Engineer: The target is a DUF721 domain-containing protein: MRRNKMKNIQEIVERSAFAQIAKHGLFLADLNKQLQQCFPAPFQGRFRVANVRDEVIYCEVASATVKQGILFRQAELLKLAQQVFPQAKRLTFKINPELSF
The starting antibody Fv, numbered sequentially along each chain, is: VH: EVQLVESGGGLVQPGGSLRLSCAASGFTLSDNLMNWVRQAPGKGLEWVGEIANDDDEVTTHYAESVKGRFTISRDDSKNSLYLQMNSLKTEDTAVYYCARFPFEYDDSDDIEAYLEPWGQGTTVTVSS VL: DIVMTQTPLSLSVTPGQPASISCKSSQSLDSSGGKRALNWVLQKPGQSPQRLIYEASKRDSGVPDRFSGSGSGTDFTLKISRVEAEDVGVYYCMQMFLSITFGQGTKLEIK

Folding the sequences together gives this model.
């Protein structure tokens, strides 16, 4: 009787951890969709939200030319992102050459 | 004085290989986004590919027409850029230019979005 | 990719007359600061390309004031107020916003 309680607690913890991972993934997908819609049209389909951590939105792009274009307008893009995610303090962009859209 | 000098062009048969070089002076290649651009005889300009650093990693990106056949590389000790061209086709016949995209890490407000300088080009002819 | 379409593809102009070249992009090149990654380049016969106009309207060093660039959104224009013999060549618009693409070129000849 008491051993069954310990097994059930482990199962609940594992389900909760999985649920948090799934919830985080849904949040990132929704944020990515909203940023794709609010960023200027030329950026649509040119970046992906990879993570949000410590009030930083981490994005990926496929090329250095795209990253250069973003740096040209970085302040504008942060302002737009803050309309969707007000806690955002910074956008960062890393090149991932394997990225496809 | 900022200069780019392309070399290594020549006549090659379809399916062959050729390596182009671009020697840079007056700036450090590894601090810059570098590009290859080509121009087929009597045709317009076409972007071929790029090479840059991103957080100590070298990254490359290519036009679909050359992906899998062309490789861009860099030798920082010689301040030189290379284009390795494999499986060449007659449509690769062109004058090839290297070019710098101006890029400044410290102050993005001063970035000017244009391609400079252009070298004089080197000619690749792919013919039977 | 952003497709750049130039018109006309060929111009024949009497010396001293004006010329105008249109460049249309498949997507807007506008930014919040009014800066545009739209450039105009001239390739004179037997030469490599040379810069004329950057940021849609700014003349490069040494470019005569008879050259002017204008436009926004998807529509851009290069104007030459009085064509001279030295202006012969092929004019390209190019964008460097998120990729690098060129118009087809406009060949300028003297009548």

Analyst: All structures and binding effects here are predictions, not measurements, and may be mistaken.

Engineer: If we change VH alanine 52 to phenylalanine, VH tyrosine 105 to proline, VL serine 31 to glutamine and VL glycine 33 to asparagine, does binding suffer?

Analyst: No, predicted binding improves, and this candidate becomes the current lead. In CDR-H2, VH Phe52 packs against target Ala64 and Ile95, where alanine only grazes Ala64. In CDR-L1, VL Gln31 settles against target Phe72, which VL Asn33 brushes. VH Pro105 makes little contact, but its CDR-H3 neighbours gain: Phe103 reaches target Ala64 and Lys67, and the Glu104 backbone hydrogen-bonds to target Gln68. Burying more nonpolar surface plausibly helps, though no edit is isolated.

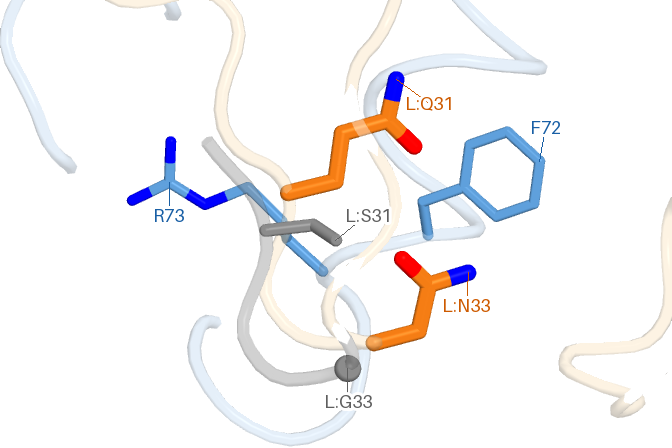
VL serine 31 to glutamine and glycine 33 to asparagine near target Phe72 and Arg73, with old side chains gray, new ones orange and target residues blue. Only one of the repeated predictions is pictured each time, with dashes for its possible hydrogen bonds; the text follows the consensus of the predictions, so the two can differ.

Engineer: Describe the change in predicted affinity from VH phenylalanine 103 to proline.

Analyst: It falls sharply, and no reliable binding pose emerges. The original ring lies across target Ala64, Lys67, Gln68 and Leu71. Proline probably cannot cover that helical face, and it also constrains the loop's backbone.

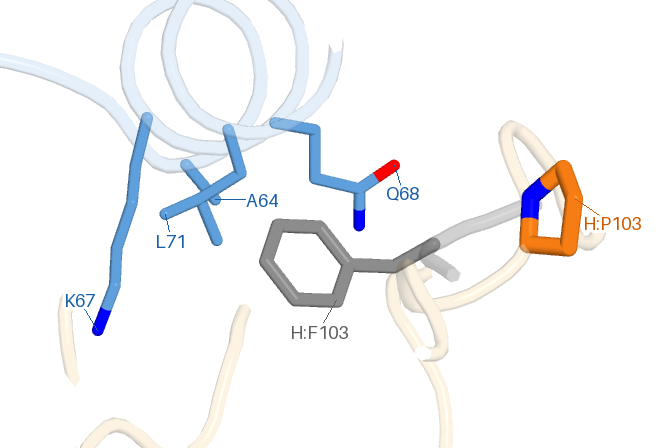
VH phenylalanine 103 to proline beside target Ala64, Lys67, Gln68 and Leu71.

Engineer: Is a candidate with VH aspartate 54 to tyrosine, VL leucine 98 to phenylalanine, VL serine 99 to alanine and VL isoleucine 100 to leucine worth pursuing?

Analyst: No, it is predicted to bind far worse, with no dependable placement. In CDR-H2, VH Asp54 forms a salt bridge with target Lys67 and hydrogen-bonds to the target Ile95 backbone. In CDR-L3, VL Leu98 nestles among target Pro42, Phe43, Arg46, Val66 and Gly69, while VL Ser99 and Ile100 only skim target Thr65. Lost charge or aromatic crowding could be responsible.

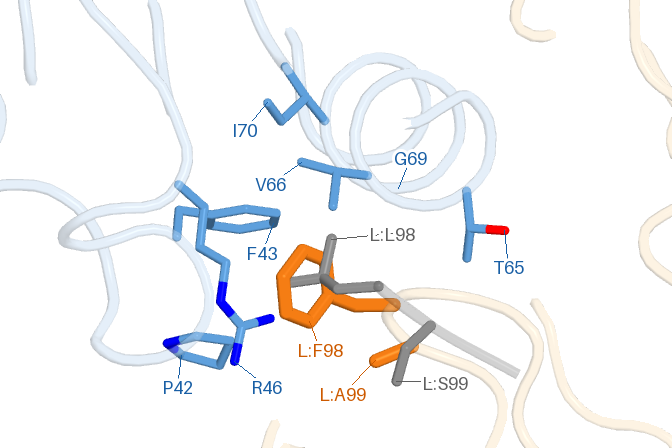
VL leucine 98 to phenylalanine and serine 99 to alanine near target Pro42, Phe43, Arg46 and Thr65.

Engineer: Is VH phenylalanine 103 to histidine, with VL isoleucine 100 to glutamine, deleterious to binding?

Analyst: Yes, severely so in the prediction, which leaves the pose uncertain. Histidine's smaller, more polar ring may suit target Ala64 and Leu71 poorly, but the glutamine near target Thr65 could also contribute.

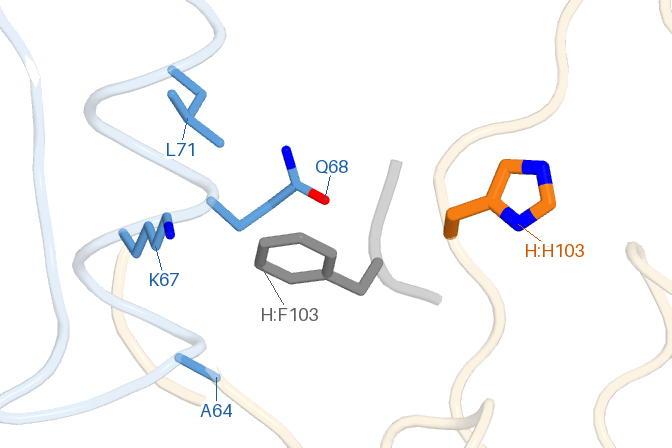
VH phenylalanine 103 to histidine, overlaid on the current lead's pose, with target Ala64, Lys67, Gln68 and Leu71.

Engineer: Would binding suffer with VH aspartate 54 to asparagine, VH proline 105 to threonine, VL glutamine 31 to aspartate and VL asparagine 33 to leucine?

Analyst: Yes, modelled binding suffers greatly, and no trustworthy complex forms. Asparagine keeps aspartate's shape but lacks the charge that pairs with target Lys67. The other edits alter residues beside target Leu71 and Phe72, so the salt bridge is only one suspect.

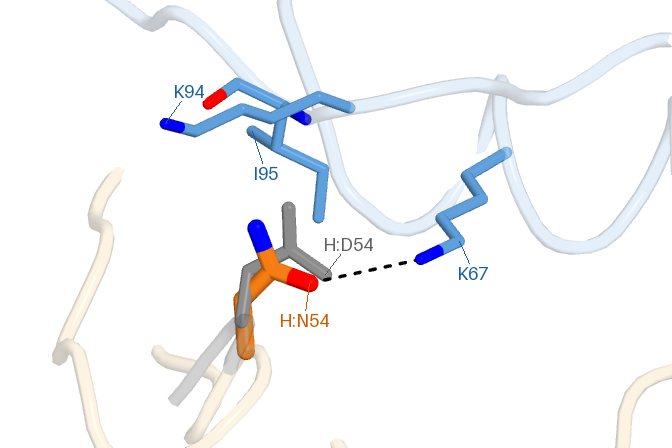
VH aspartate 54 to asparagine beside target Lys67, Lys94 and Ile95.

Engineer: How does predicted affinity change with VH phenylalanine 52 to alanine, VH glutamate 112 to tyrosine, VL glutamine 31 to serine and VL asparagine 33 to glycine?

Analyst: It falls. The reversions give up packing against target Ala64, Ile95 and Phe72, and VH Phe103 loses target Ala64 and Lys67. In CDR-H3, VH Tyr112 grazes target Phe72 and VH Ile111 now rests against it, apparently without making up the loss.

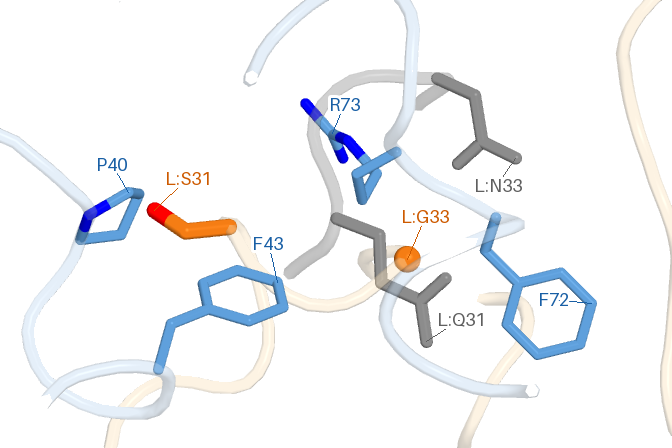
VL glutamine 31 to serine and asparagine 33 to glycine near target Phe72 and Arg73.

Engineer: Is VH phenylalanine 103 to lysine worth pursuing for binding?

Analyst: No, it is expected to bind worse. The ring's broad contact shrinks to a light touch on target Gln68, and the VH Glu104 backbone loses its hydrogen bond there. A flexible, positive side chain seems a poor substitute for a flat hydrophobic one, especially beside target Lys67.

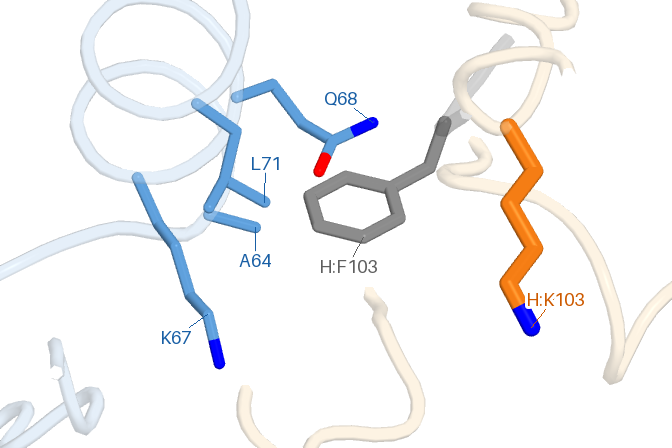
VH phenylalanine 103 to lysine beside target Ala64, Lys67, Gln68 and Leu71.

Engineer: Is VL leucine 98 to tyrosine deleterious?

Analyst: Yes, predicted binding is much weaker, with no convincing pose. Leucine sits between the target helix bearing Pro42 and Phe43 and the one bearing Val66 and Gly69. A long, rigid phenol probably does not fit that space.

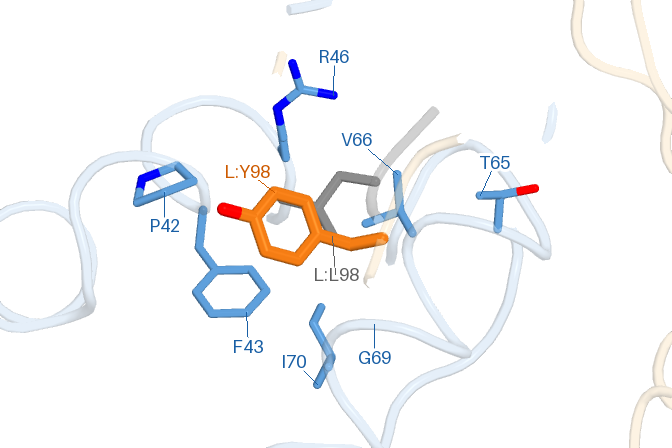
VL leucine 98 to tyrosine among target Pro42, Phe43, Arg46, Val66 and Gly69.

Engineer: If we change VH phenylalanine 52 to tyrosine, does binding suffer?

Analyst: Yes, computed binding weakens. Tyrosine still lies against target Ala64 and Ile95, but VH Phe103 loses its hold on target Ala64 and Leu71. The added hydroxyl may disturb how the rings share this nonpolar patch.

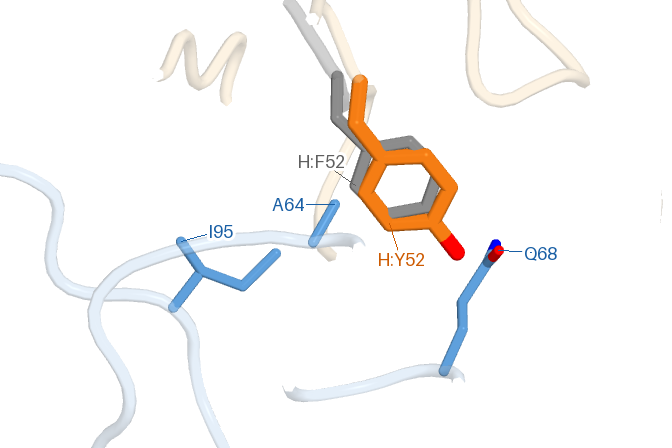
VH phenylalanine 52 to tyrosine beside target Ala64, Gln68 and Ile95.

Engineer: Describe the effect on affinity of VH leucine 33 to tyrosine, VH phenylalanine 103 to glycine, VL glutamine 27 to histidine and VL leucine 98 to aspartate.

Analyst: Predicted affinity drops steeply, and the binding mode is unresolved. Glycine removes the ring covering the target helix, and aspartate brings charge to a largely nonpolar site; either could be costly. The CDR-H1 leucine against target Ala64 and the CDR-L1 glutamine grazing target Pro42 change too, so the causes cannot be separated.

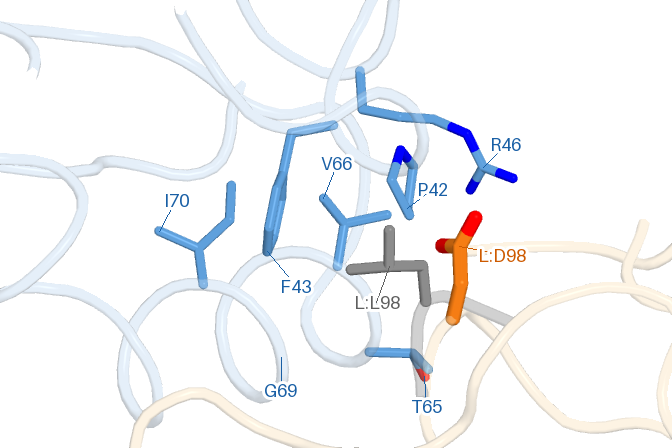
VL leucine 98 to aspartate, overlaid on the current lead's pose, with target Pro42, Phe43, Arg46 and Val66.

Engineer: Is VH leucine 33 to isoleucine, with VL asparagine 33 to isoleucine, worth pursuing?

Analyst: No, this candidate is predicted to bind far worse and cannot be placed reliably. Branching nearer the backbone might spoil the VH fit against target Ala64, and VL loses a polar group near target Phe72. Such modest contacts do not readily explain so large a drop.

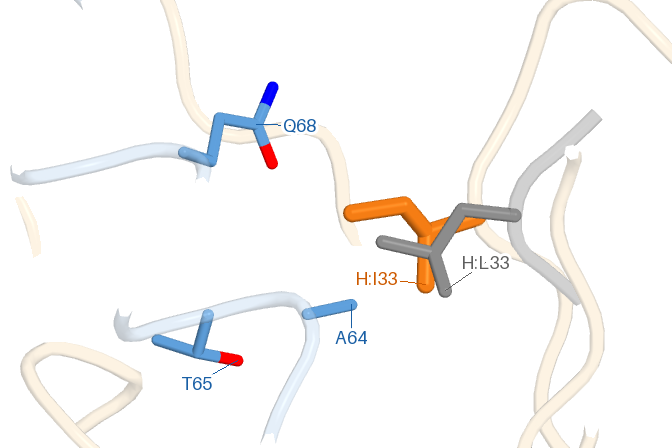
VH leucine 33 to isoleucine beside target Ala64, Thr65 and Gln68.

Engineer: Is VH glutamate 104 to phenylalanine, with VL glutamine 31 to glutamate, deleterious?

Analyst: No, it is predicted to be advantageous, and both edits enter the current lead. VH Phe104 keeps the backbone hydrogen bond to target Gln68 and adds ring packing against target Phe72. VL Glu31 trades that phenylalanine for target Pro42, plus a salt bridge and backbone hydrogen bond with target Arg73. VL Lys35 also reaches target Phe72, while VL Ser32 loses contacts. Aromatic packing, charge pairing or both may account for the gain.

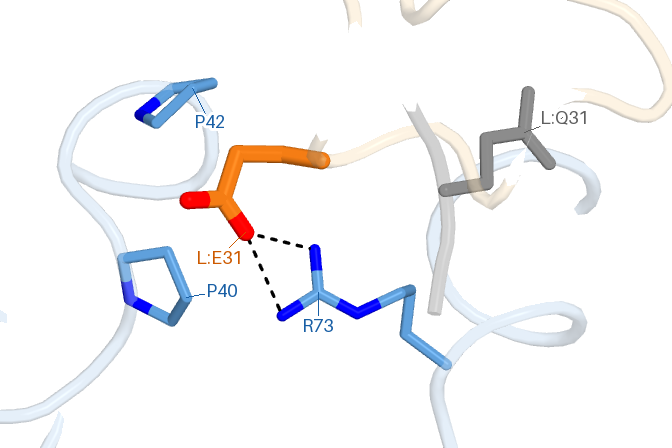
VL glutamine 31 to glutamate near target Pro40, Pro42 and Arg73.

Engineer: Would binding suffer with VL leucine 98 to tryptophan?

Analyst: Yes, modelled binding suffers badly, with no settled pose. As with tyrosine, the ring is probably too bulky for leucine's niche, and it could displace the backbone hydrogen bond to target Arg46.

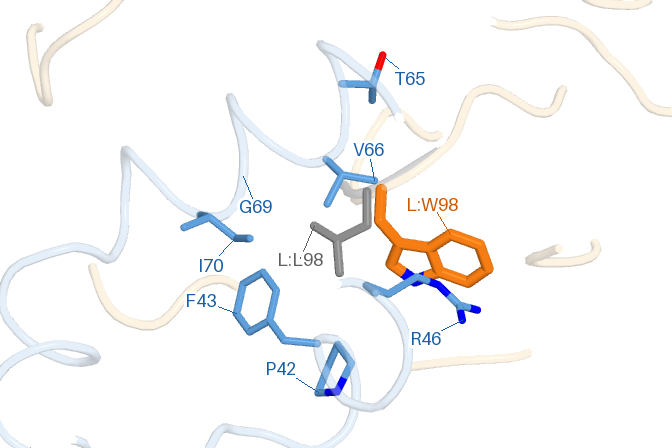
VL leucine 98 to tryptophan among target Pro42, Phe43, Arg46, Val66 and Gly69.

Engineer: What happens to predicted affinity with VL serine 32 to glycine?

Analyst: It rises, making this the current lead. Serine only brushes target Phe72, and glycine only brushes target Arg73, so the effect is probably indirect, perhaps through a more flexible CDR-L1. Framework VH His61 gains packing and a hydrogen bond to the backbone of target Ala62. VL Glu31 shifts to target Phe72, leaving Pro42 and Arg73, so its salt bridge appears dispensable.

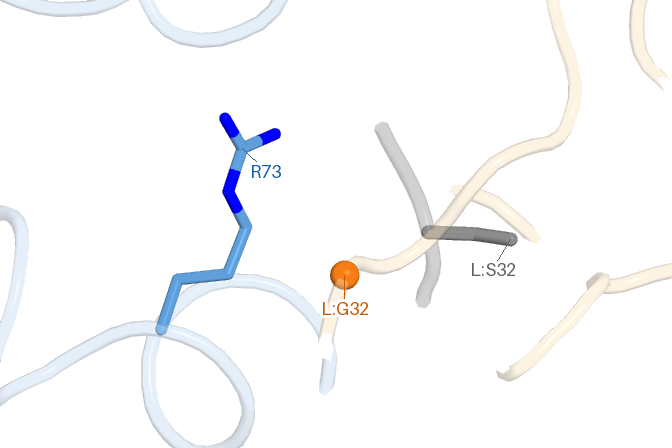
VL serine 32 to glycine beside target Arg73.

Engineer: Is VH glutamate 50 to tryptophan, with VH aspartate 54 to arginine, worth pursuing?

Analyst: No, expected binding is far worse, and no credible pose remains. In CDR-H2, VH Glu50 hydrogen-bonds to target Thr65 and the Ala64 backbone, which bulky tryptophan is unlikely to reproduce. Arginine may also repel target Lys67.

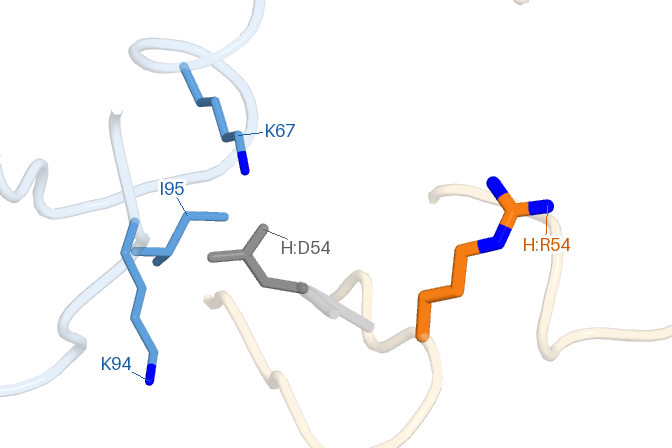
VH aspartate 54 to arginine, overlaid on the current lead's pose, with target Lys67, Lys94 and Ile95.

Engineer: Is it deleterious to combine, all in VH, glutamate 50 to tyrosine, aspartate 54 to lysine, glutamate 57 to glutamine and threonine 59 to phenylalanine?

Analyst: Yes, strongly so by prediction, and the complex is ill defined. CDR-H2 gives up its acids facing target Thr65, Lys67 and Lys94, the last being the salt-bridge partner of VH Glu57. Phenylalanine may also crowd target Ile95 and Pro97, where threonine fits. Charge mismatch is a plausible cause, though not isolated.

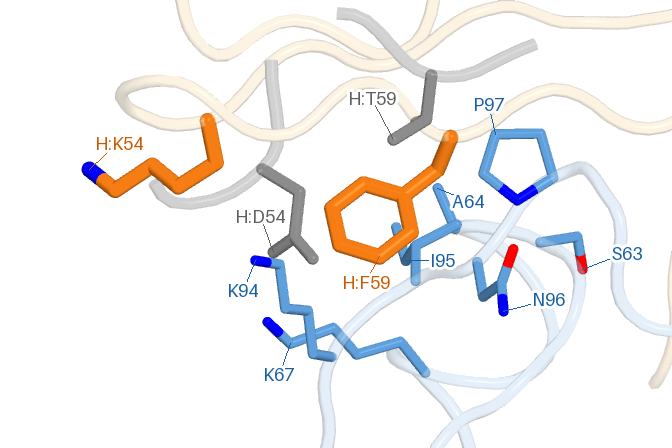
VH aspartate 54 to lysine and threonine 59 to phenylalanine, overlaid on the current lead's pose, with target Lys67, Lys94, Ile95 and Pro97.

Engineer: If we change VL methionine 96 to isoleucine and VL isoleucine 100 to valine, does binding suffer?

Analyst: Yes, predicted binding declines. Both CDR-L3 positions only skim target Thr65 before and after, so the contacts do not explain it.

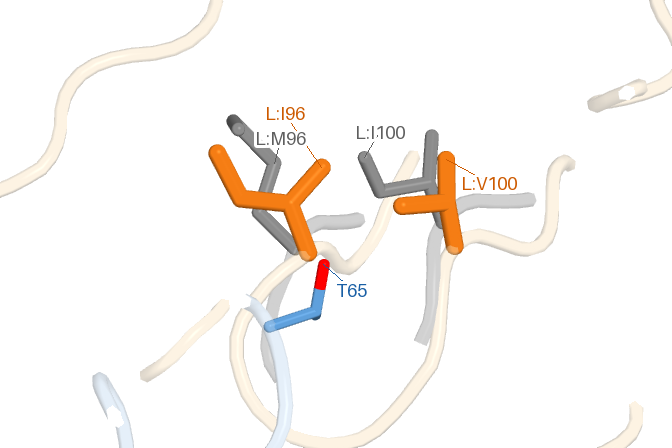
VL methionine 96 to isoleucine and isoleucine 100 to valine near target Thr65.

Engineer: Which candidate is best overall?

Analyst: The one carrying VH Phe52, Phe104 and Pro105 with VL Glu31, Gly32 and Asn33. It is predicted to bind far better than the start, with moderate confidence in its interface: VH: EVQLVESGGGLVQPGGSLRLSCAASGFTLSDNLMNWVRQAPGKGLEWVGEIFNDDDEVTTHYAESVKGRFTISRDDSKNSLYLQMNSLKTEDTAVYYCARFPFFPDDSDDIEAYLEPWGQGTTVTVSS VL: DIVMTQTPLSLSVTPGQPASISCKSSQSLDEGNGKRALNWVLQKPGQSPQRLIYEASKRDSGVPDRFSGSGSGTDFTLKISRVEAEDVGVYYCMQMFLSITFGQGTKLEIK

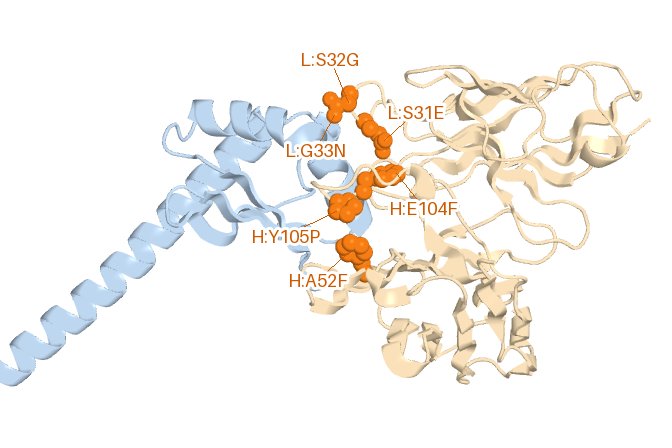
The whole final complex, with the target pale blue, the binder pale orange and side chains that differ from the start as orange spheres.

Engineer: What does this target want from a binder?

Analyst: The predictions favor nonpolar rings along the target helix from Ala64 to Phe72, supplied by VH Phe52, Phe103 and Phe104, with VH Leu33 alongside. They favor an acidic CDR-H2, with VH Glu50 bonding to target Ala64 and Thr65, VH Asp54 pairing with target Lys67, and VH Glu57 with target Lys94. VL position 98 is best left as leucine against target Pro42 and Phe43, beside VL Phe97. CDR-L1 does best with glycine at 32, while VL Glu31, Asn33 and Lys35 engage target Phe72.

They argue against large rings at VL 98, a hydroxyl on VH Phe52, and proline or lysine at VH 103. Removing the CDR-H2 acids also looks unfavorable, although that evidence comes only from combined edits.